Student: Which surface does the binder cover? The target is the 16S rRNA (guanine966-N2)-methyltransferase from Actinopolyspora, and the binder is a 67-residue miniprotein.

Target: MTRIVAGTAGGRRIEVPQRGTRPVTERVREALFSALEAMTELSGTRVLDLFAGSGGFGFEALSRGAEHATFVESDRRAAGVLRRNAETLGFRSIGIEQSPVRSVLTRSPGEPYDLVFADPPFAMDSAELDECWQALVRNDWLNRDGLVIVERFWNSPAPVWPAGIEELRNKRYGDAAVYWAERVPPE

Starting binder: GAEEILRALARIADDLRELIRVLRRRESSGRSSPAEDALLDLAERAFDAVIDEIEEVKREDRERRRR

Structure prediction before any mutation:
Amino acid sequence: MTRIVAGTAGGRRIEVPQRGTRPVTERVREALFSALEAMTELSGTRVLDLFAGSGGFGFEALSRGAEHATFVESDRRAAGVLRRNAETLGFRSIGIEQSPVRSVLTRSPGEPYDLVFADPPFAMDSAELDECWQALVRNDWLNRDGLVIVERFWNSPAPVWPAGIEELRNKRYGDAAVYWAERVPPE
Amino acid sequence: GAEEILRALARIADDLRELIRVLRRRESSGRSSPAEDALLDLAERAFDAVIDEIEEVKREDRERRRR
Repeated sequence: MTRIVAGTAGGRRIEVPQRGTRPVTERVREALFSALEAMTELSGTRVLDLFAGSGGFGFEALSRGAEHATFVESDRRAAGVLRRNAETLGFRSIGIEQSPVRSVLTRSPGEPYDLVFADPPFAMDSAELDECWQALVRNDWLNRDGLVIVERFWNSPAPVWPAGIEELRNKRYGDAAVYWAERVPPE
Repeated sequence: GAEEILRALARIADDLRELIRVLRRRESSGRSSPAEDALLDLAERAFDAVIDEIEEVKREDRERRRR
């Protein structure tokens, strides 16, 4: 179990998928969202939660005023946990895609997103992840000035950002490293 | 109070972010001077410090309210 930190669902508990995932701690989520709120307004935003797991990032954003969240989670058991958490919290504007992130990002969205969270599995290949960041730009997943927030294990390779995305900040919180990046005009 | 401090820090963060964008464009186009490159480094560190302070102010305020 982990806890939504703030907003309309602040204090509510949600399930965390069993072994094979490393949940982001609520303290890391608290710090992450404090920084995020300094960079952008969450109210009215459209959120994409890649490698969603329990949905902690997407649900936290909804609790703090995001208008819509789409969750992408390929693992069947984790997707089941995600669906139960959505029902428990009662948020109305939610999409759940049970598919690999890579496959989802090959499409173009009907409407781009303002915020993209990614918390990929520890063992995921960094080159494969870097292709995901490329696809965000290539297939128009991000609005202008949209943000990408990536959480990795602290000793994992840093993201390699494509043309069209620039890093704003990175910070280590215990065992986690968090990277904030923004959509920028092409040169 | 905490609200006023956070508003001021948010304004500073916005200004630093914009300065960084401008200086990065000049660097990438080959138009930057050594002084501008040094200013970019400083602005990036300052931005990070301001965000860190916002995190800390919010954390302290939440703990105060819990009491």

Tutor: It covers a target helix, from Glu30 to Met39, and the neighboring strands. Binder helix 1 faces an acidic patch around the target's Asp145, Glu166 and Glu182. Helix 2 lies along the target helix and reaches the target's basic Arg169 and Lys171. All structures and binding outcomes here are computed, not measured.

Student: What happens in the first round, with Ser28Arg and Asp48Ser?

Tutor: The pair is predicted to boost binding and becomes the reference, the design to beat. In helix 1, Ser28 only grazes the target's Glu187, whereas arginine forms a salt bridge with target Glu166. In helix 2, serine gives up Asp48's salt bridge and hydrogen bond to target Arg169. The new bridge may outweigh that loss, but neither substitution is tested alone.

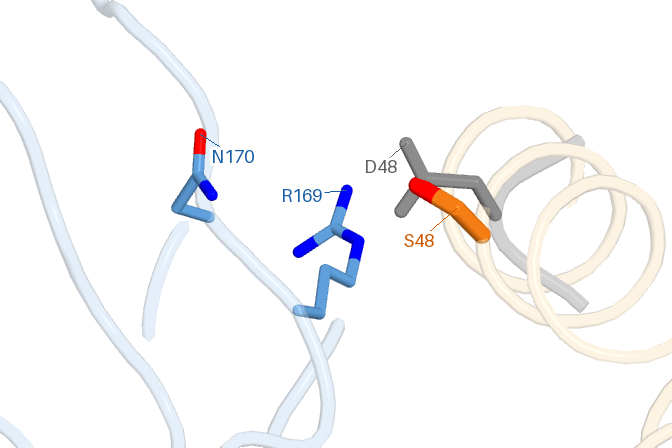
Asp48Ser near target Arg169 and Asn170, with the old side chain gray, the new one orange and target residues blue. These views use one predicted model apiece and draw its polar contacts as dashes; the text goes by what most predictions agree on, which may be fewer bonds.

Student: What about Arg17Val with Glu55Pro?

Tutor: Predicted affinity falls sharply, and no reliable binding arrangement emerges. In the reference, helix 1's Arg17 pairs with target Glu182, hydrogen-bonds to the backbone of Met39 and rests on Leu168. Helix 2's Glu55 bridges to target Arg169 and Lys171 and hydrogen-bonds to Tyr173. Both charges go, and proline may distort the helix, so either substitution could be responsible.

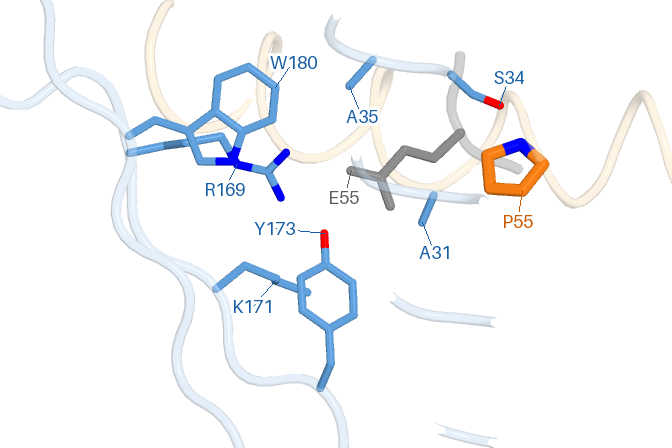
Glu55Pro with target residues including Arg169, Lys171 and Tyr173.

Student: And Arg17His on its own?

Tutor: It is expected to hurt. Histidine still touches target Leu168 and hydrogen-bonds to Glu182, but the salt bridge and the bond to Met39's backbone disappear. Being shorter and mostly neutral, it probably replaces arginine only in part.

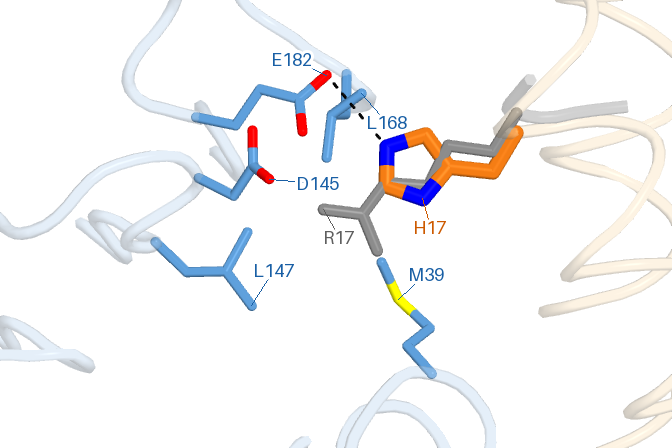
Arg17His with target Met39, Leu168 and Glu182.

Student: How does Arg24Gln fare in helix 1?

Tutor: It is predicted to diminish binding. Arg24 forms a salt bridge with target Glu166 and a hydrogen bond to the backbone of Glu167. Neutral glutamine merely leans on Glu166, and binder Arg17 loses touch with target Leu168. A new hydrogen bond from binder Ser48 to target Arg169 apparently cannot compensate.

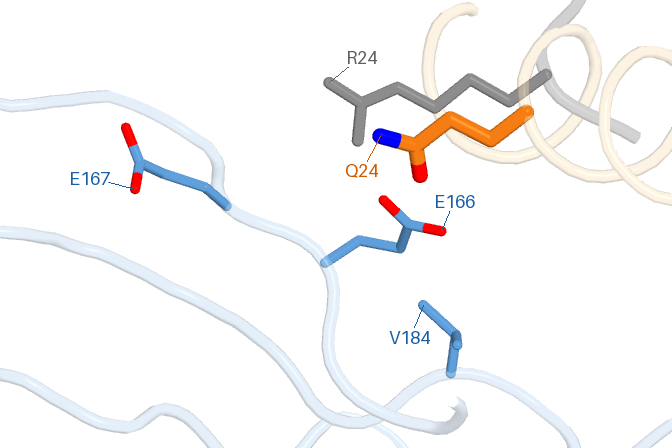
Arg24Gln beside target Glu166 and Glu167.

Student: What does Ile54Val do in helix 2?

Tutor: Predicted affinity rises, and valine joins the reference. Both side chains sit against the target's Ala38, so the contacts don't explain the gain. Perhaps the smaller one fits more comfortably there.

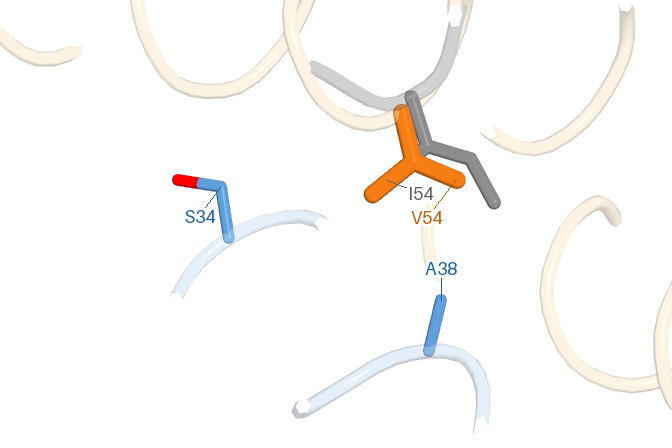
Ile54Val beside target Ser34 and Ala38.

Student: And Arg24Gln on this new reference?

Tutor: Here it is expected to hurt badly. Again the links to target Glu166 and Glu167 shrink to simple contact with Glu166. Binder Arg28 gains contact with target Val184, while binder Phe47 loses it with Leu168. Why the penalty is larger is unclear, but both rounds suggest that arginine's charge and reach matter.

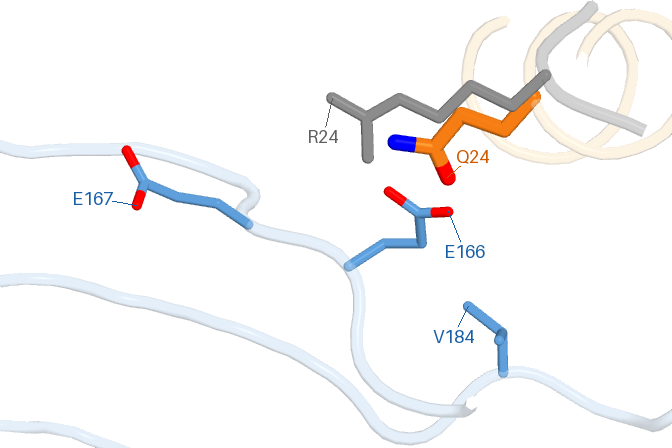
Arg24Gln with target Glu166, Glu167 and Val184.

Student: What comes of Asp52Glu with Lys58Met, both in helix 2?

Tutor: They are predicted to diminish binding greatly, leaving no trustworthy model of the complex. In the reference, Asp52 pairs with target Arg169 and Lys171, and Lys58 lies on target Ser34 and pairs with Glu37. Glutamate keeps the charge but lengthens the side chain, while methionine cannot form a salt bridge. Their effects can't be separated.

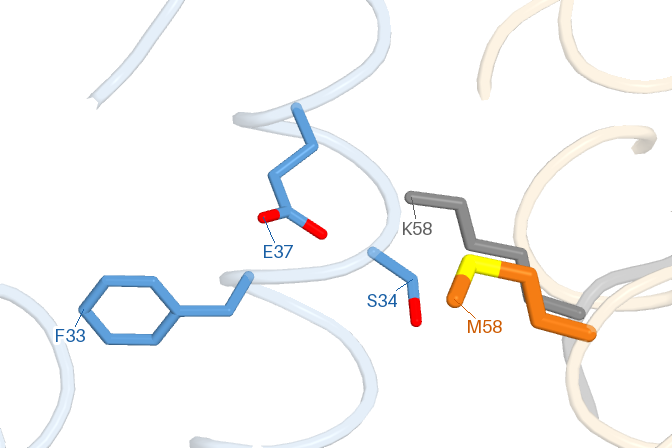
Lys58Met near target Phe33, Ser34 and Glu37.

Student: What if the only substitution is Asp52Ser?

Tutor: Predicted affinity falls. Serine hydrogen-bonds to target Arg169 and Lys171, where aspartate makes salt bridges. These positive partners seem to prefer a negative charge to a neutral hydroxyl.

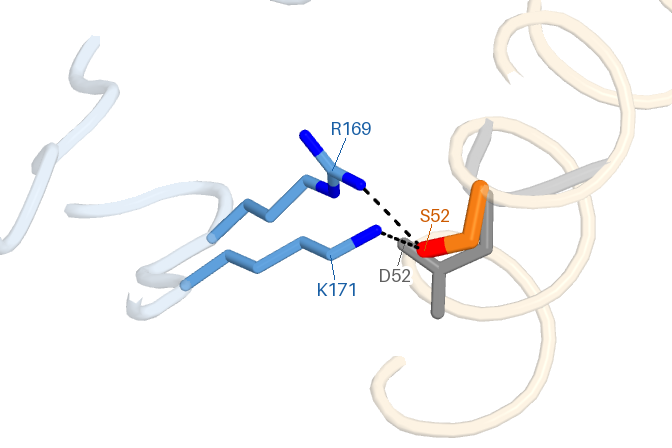
Asp52Ser facing target Arg169 and Lys171.

Student: How about Ala10Lys in helix 1?

Tutor: It is expected to help, and it is carried forward. Alanine scarcely reaches the target's Ala38, whereas the longer lysine lies against it, though binder Asp52 loses some packing with target Lys171. The added reach may explain the gain. Target Glu37 and Glu41 are nearby, but no salt bridge to them appears.

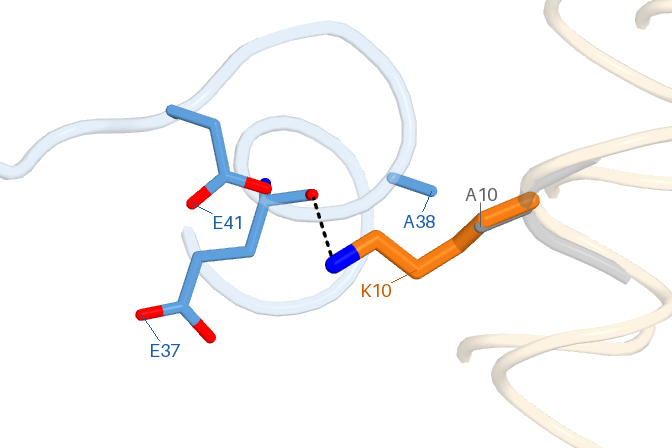
Ala10Lys near target Glu37, Ala38 and Glu41.

Student: And Asp14Ala, one turn along?

Tutor: Predicted affinity is about level, so the reference stays. Aspartate only brushes target Ala38 and alanine makes no lasting contact, while binder Ile51 picks up contact with Ala38. Position 14 seems peripheral.

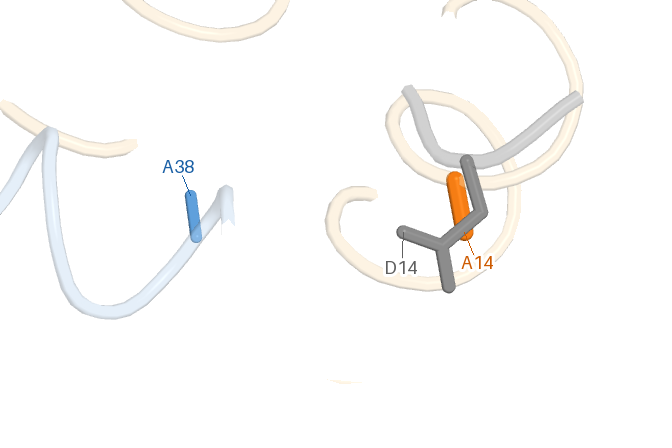
Asp14Ala near target Ala38.

Student: What does Arg17Gly do?

Tutor: It is predicted to diminish binding severely. Glycine retains none of arginine's contacts with target Met39, Leu168 and Glu182. Binder Arg21 also loses its bridge to target Asp145, and binder Phe47 its contact with Leu168. The damage thus appears to spread, and glycine may loosen the helix too.

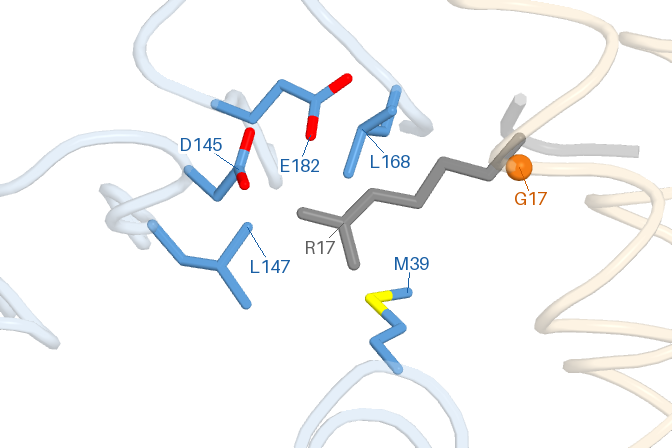
Arg17Gly with target Met39, Asp145, Leu168 and Glu182.

Student: And Arg21Asn, also in helix 1?

Tutor: That is expected to hurt. Arginine forms salt bridges with target Asp145 and Glu182, while asparagine hardly reaches Glu182. It is probably too short for this acidic patch, and it lacks the complementary charge.

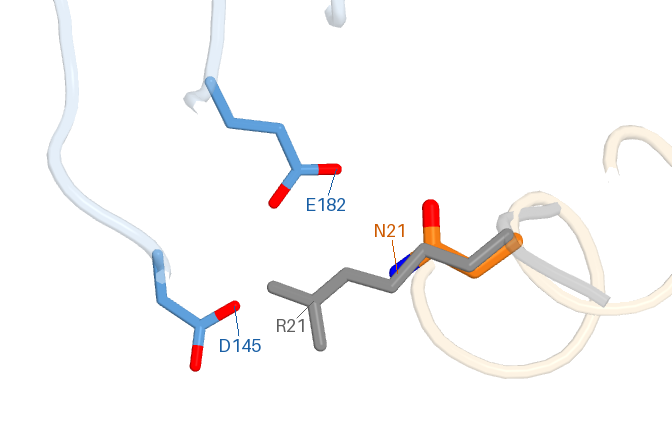
Arg21Asn facing target Asp145 and Glu182.

Student: What about Ile51Leu in helix 2?

Tutor: Predicted binding hardly changes, and isoleucine stays. Leucine keeps contact with target Met39 and Arg169 but drops Ala35, while binder Asp52 settles against target Lys171 again. Either hydrophobic shape seems acceptable.

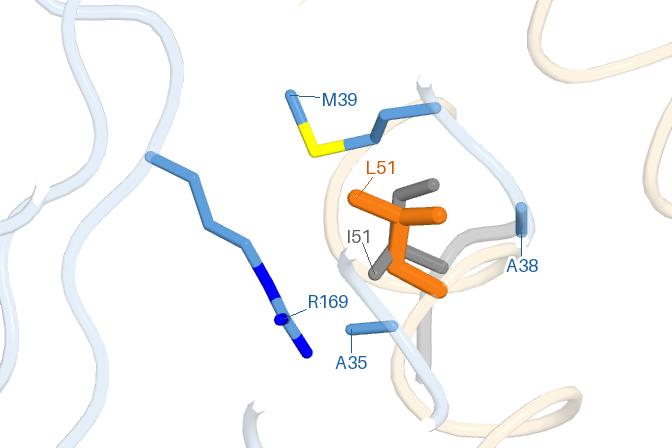
Ile51Leu among target Ala35, Ala38, Met39 and Arg169.

Student: How does Arg17His fare on the current reference?

Tutor: This time predicted affinity holds about steady, and arginine is kept. Histidine again trades the Glu182 salt bridge for a hydrogen bond and loses the link to Met39 on the target. Binder Ser48 gains a hydrogen bond to target Arg169, and binder Asp52 packs against Lys171, though binder Phe47 leaves Leu168. Those gains may offset the loss, so histidine's cost seems to depend on the surrounding sequence.

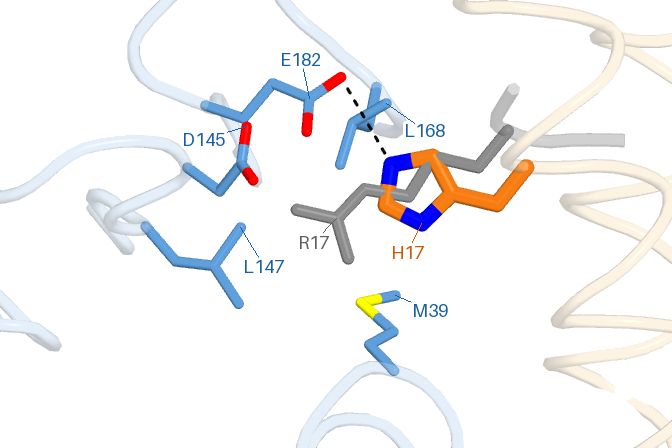
Arg17His beside target Met39, Leu168 and Glu182.

Student: And Lys10Arg?

Tutor: It is expected to make little difference, so lysine remains. Both rest on target Ala38, suggesting that either long, basic side chain serves. Binder Arg28 gains a salt bridge to target Glu187 without evident benefit.

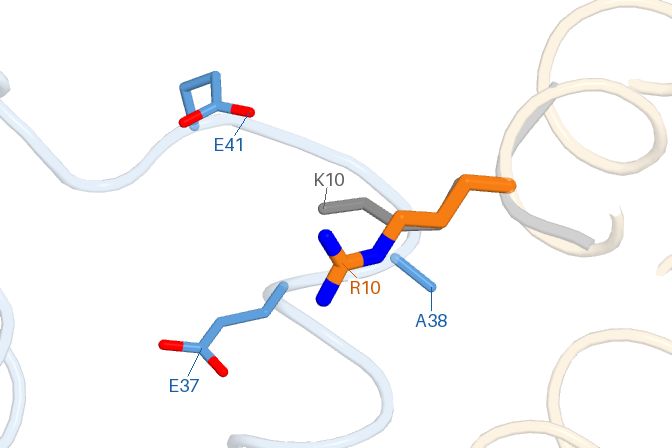
Lys10Arg near target Glu37, Ala38 and Glu41.

Student: What happens with Arg24Ala?

Tutor: Predicted affinity falls. Alanine makes only glancing contact with target Glu166, losing the salt bridge and the bond to Glu167's backbone. As with glutamine, those missing polar links are the likely cause.

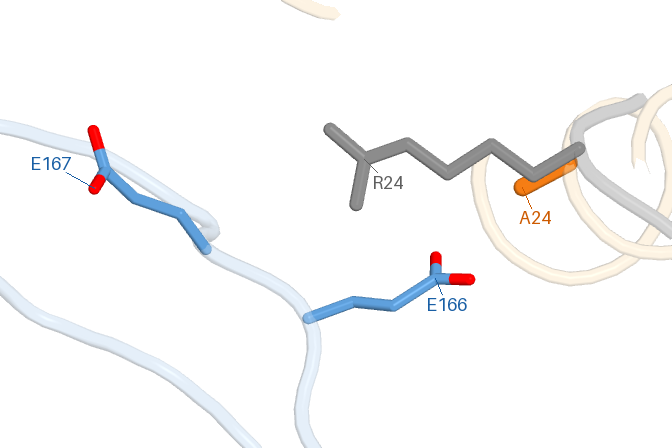
Arg24Ala beside target Glu166 and Glu167.

Student: Which design comes out best overall?

Tutor: The one carrying Ala10Lys, Ser28Arg, Asp48Ser and Ile54Val. It is predicted to bind far better than the start, with a confidently modelled interface.

Final binder: GAEEILRALKRIADDLRELIRVLRRRERSGRSSPAEDALLDLAERAFSAVIDEVEEVKREDRERRRR

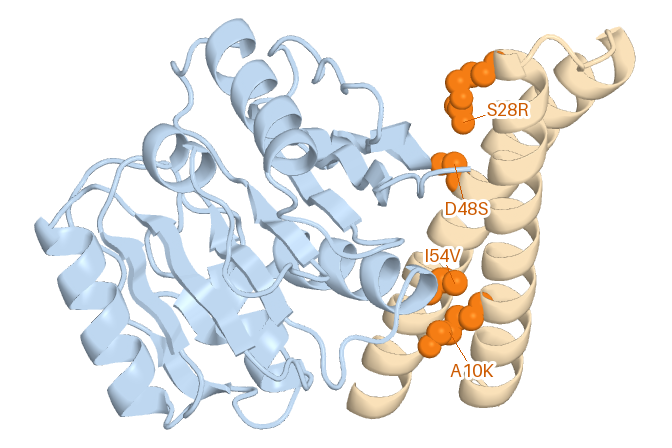
The whole final complex, with the target pale blue, the binder pale orange and side chains that differ from the start as orange spheres.

Student: So what does this target want from a binder?

Tutor: The predictions favor charges matched to each patch around a hydrophobic center. On helix 1, they favor arginines at 17, 21 and 24, facing target Glu182, Asp145 and Glu166, and a long, basic side chain at 10, over Ala38. Arg28 also reaches Glu166, though its benefit is seen only together with Ser48.

On helix 2, they favor aspartate at 52 for target Arg169 and Lys171. Binder Glu55 shares those partners, and binder Lys58 and Arg62 pair with target Glu37 and Glu30, but none is tested alone. In the center, binder Phe47 and either isoleucine or leucine at 51 cover target Met39, and valine is preferred to isoleucine at 54, against Ala38.

The predictions argue against short or neutral replacements at 21, 24 and 52, against glycine at 17, and against the pairs Arg17Val with Glu55Pro and Asp52Glu with Lys58Met. Histidine at 17 is at best an even trade.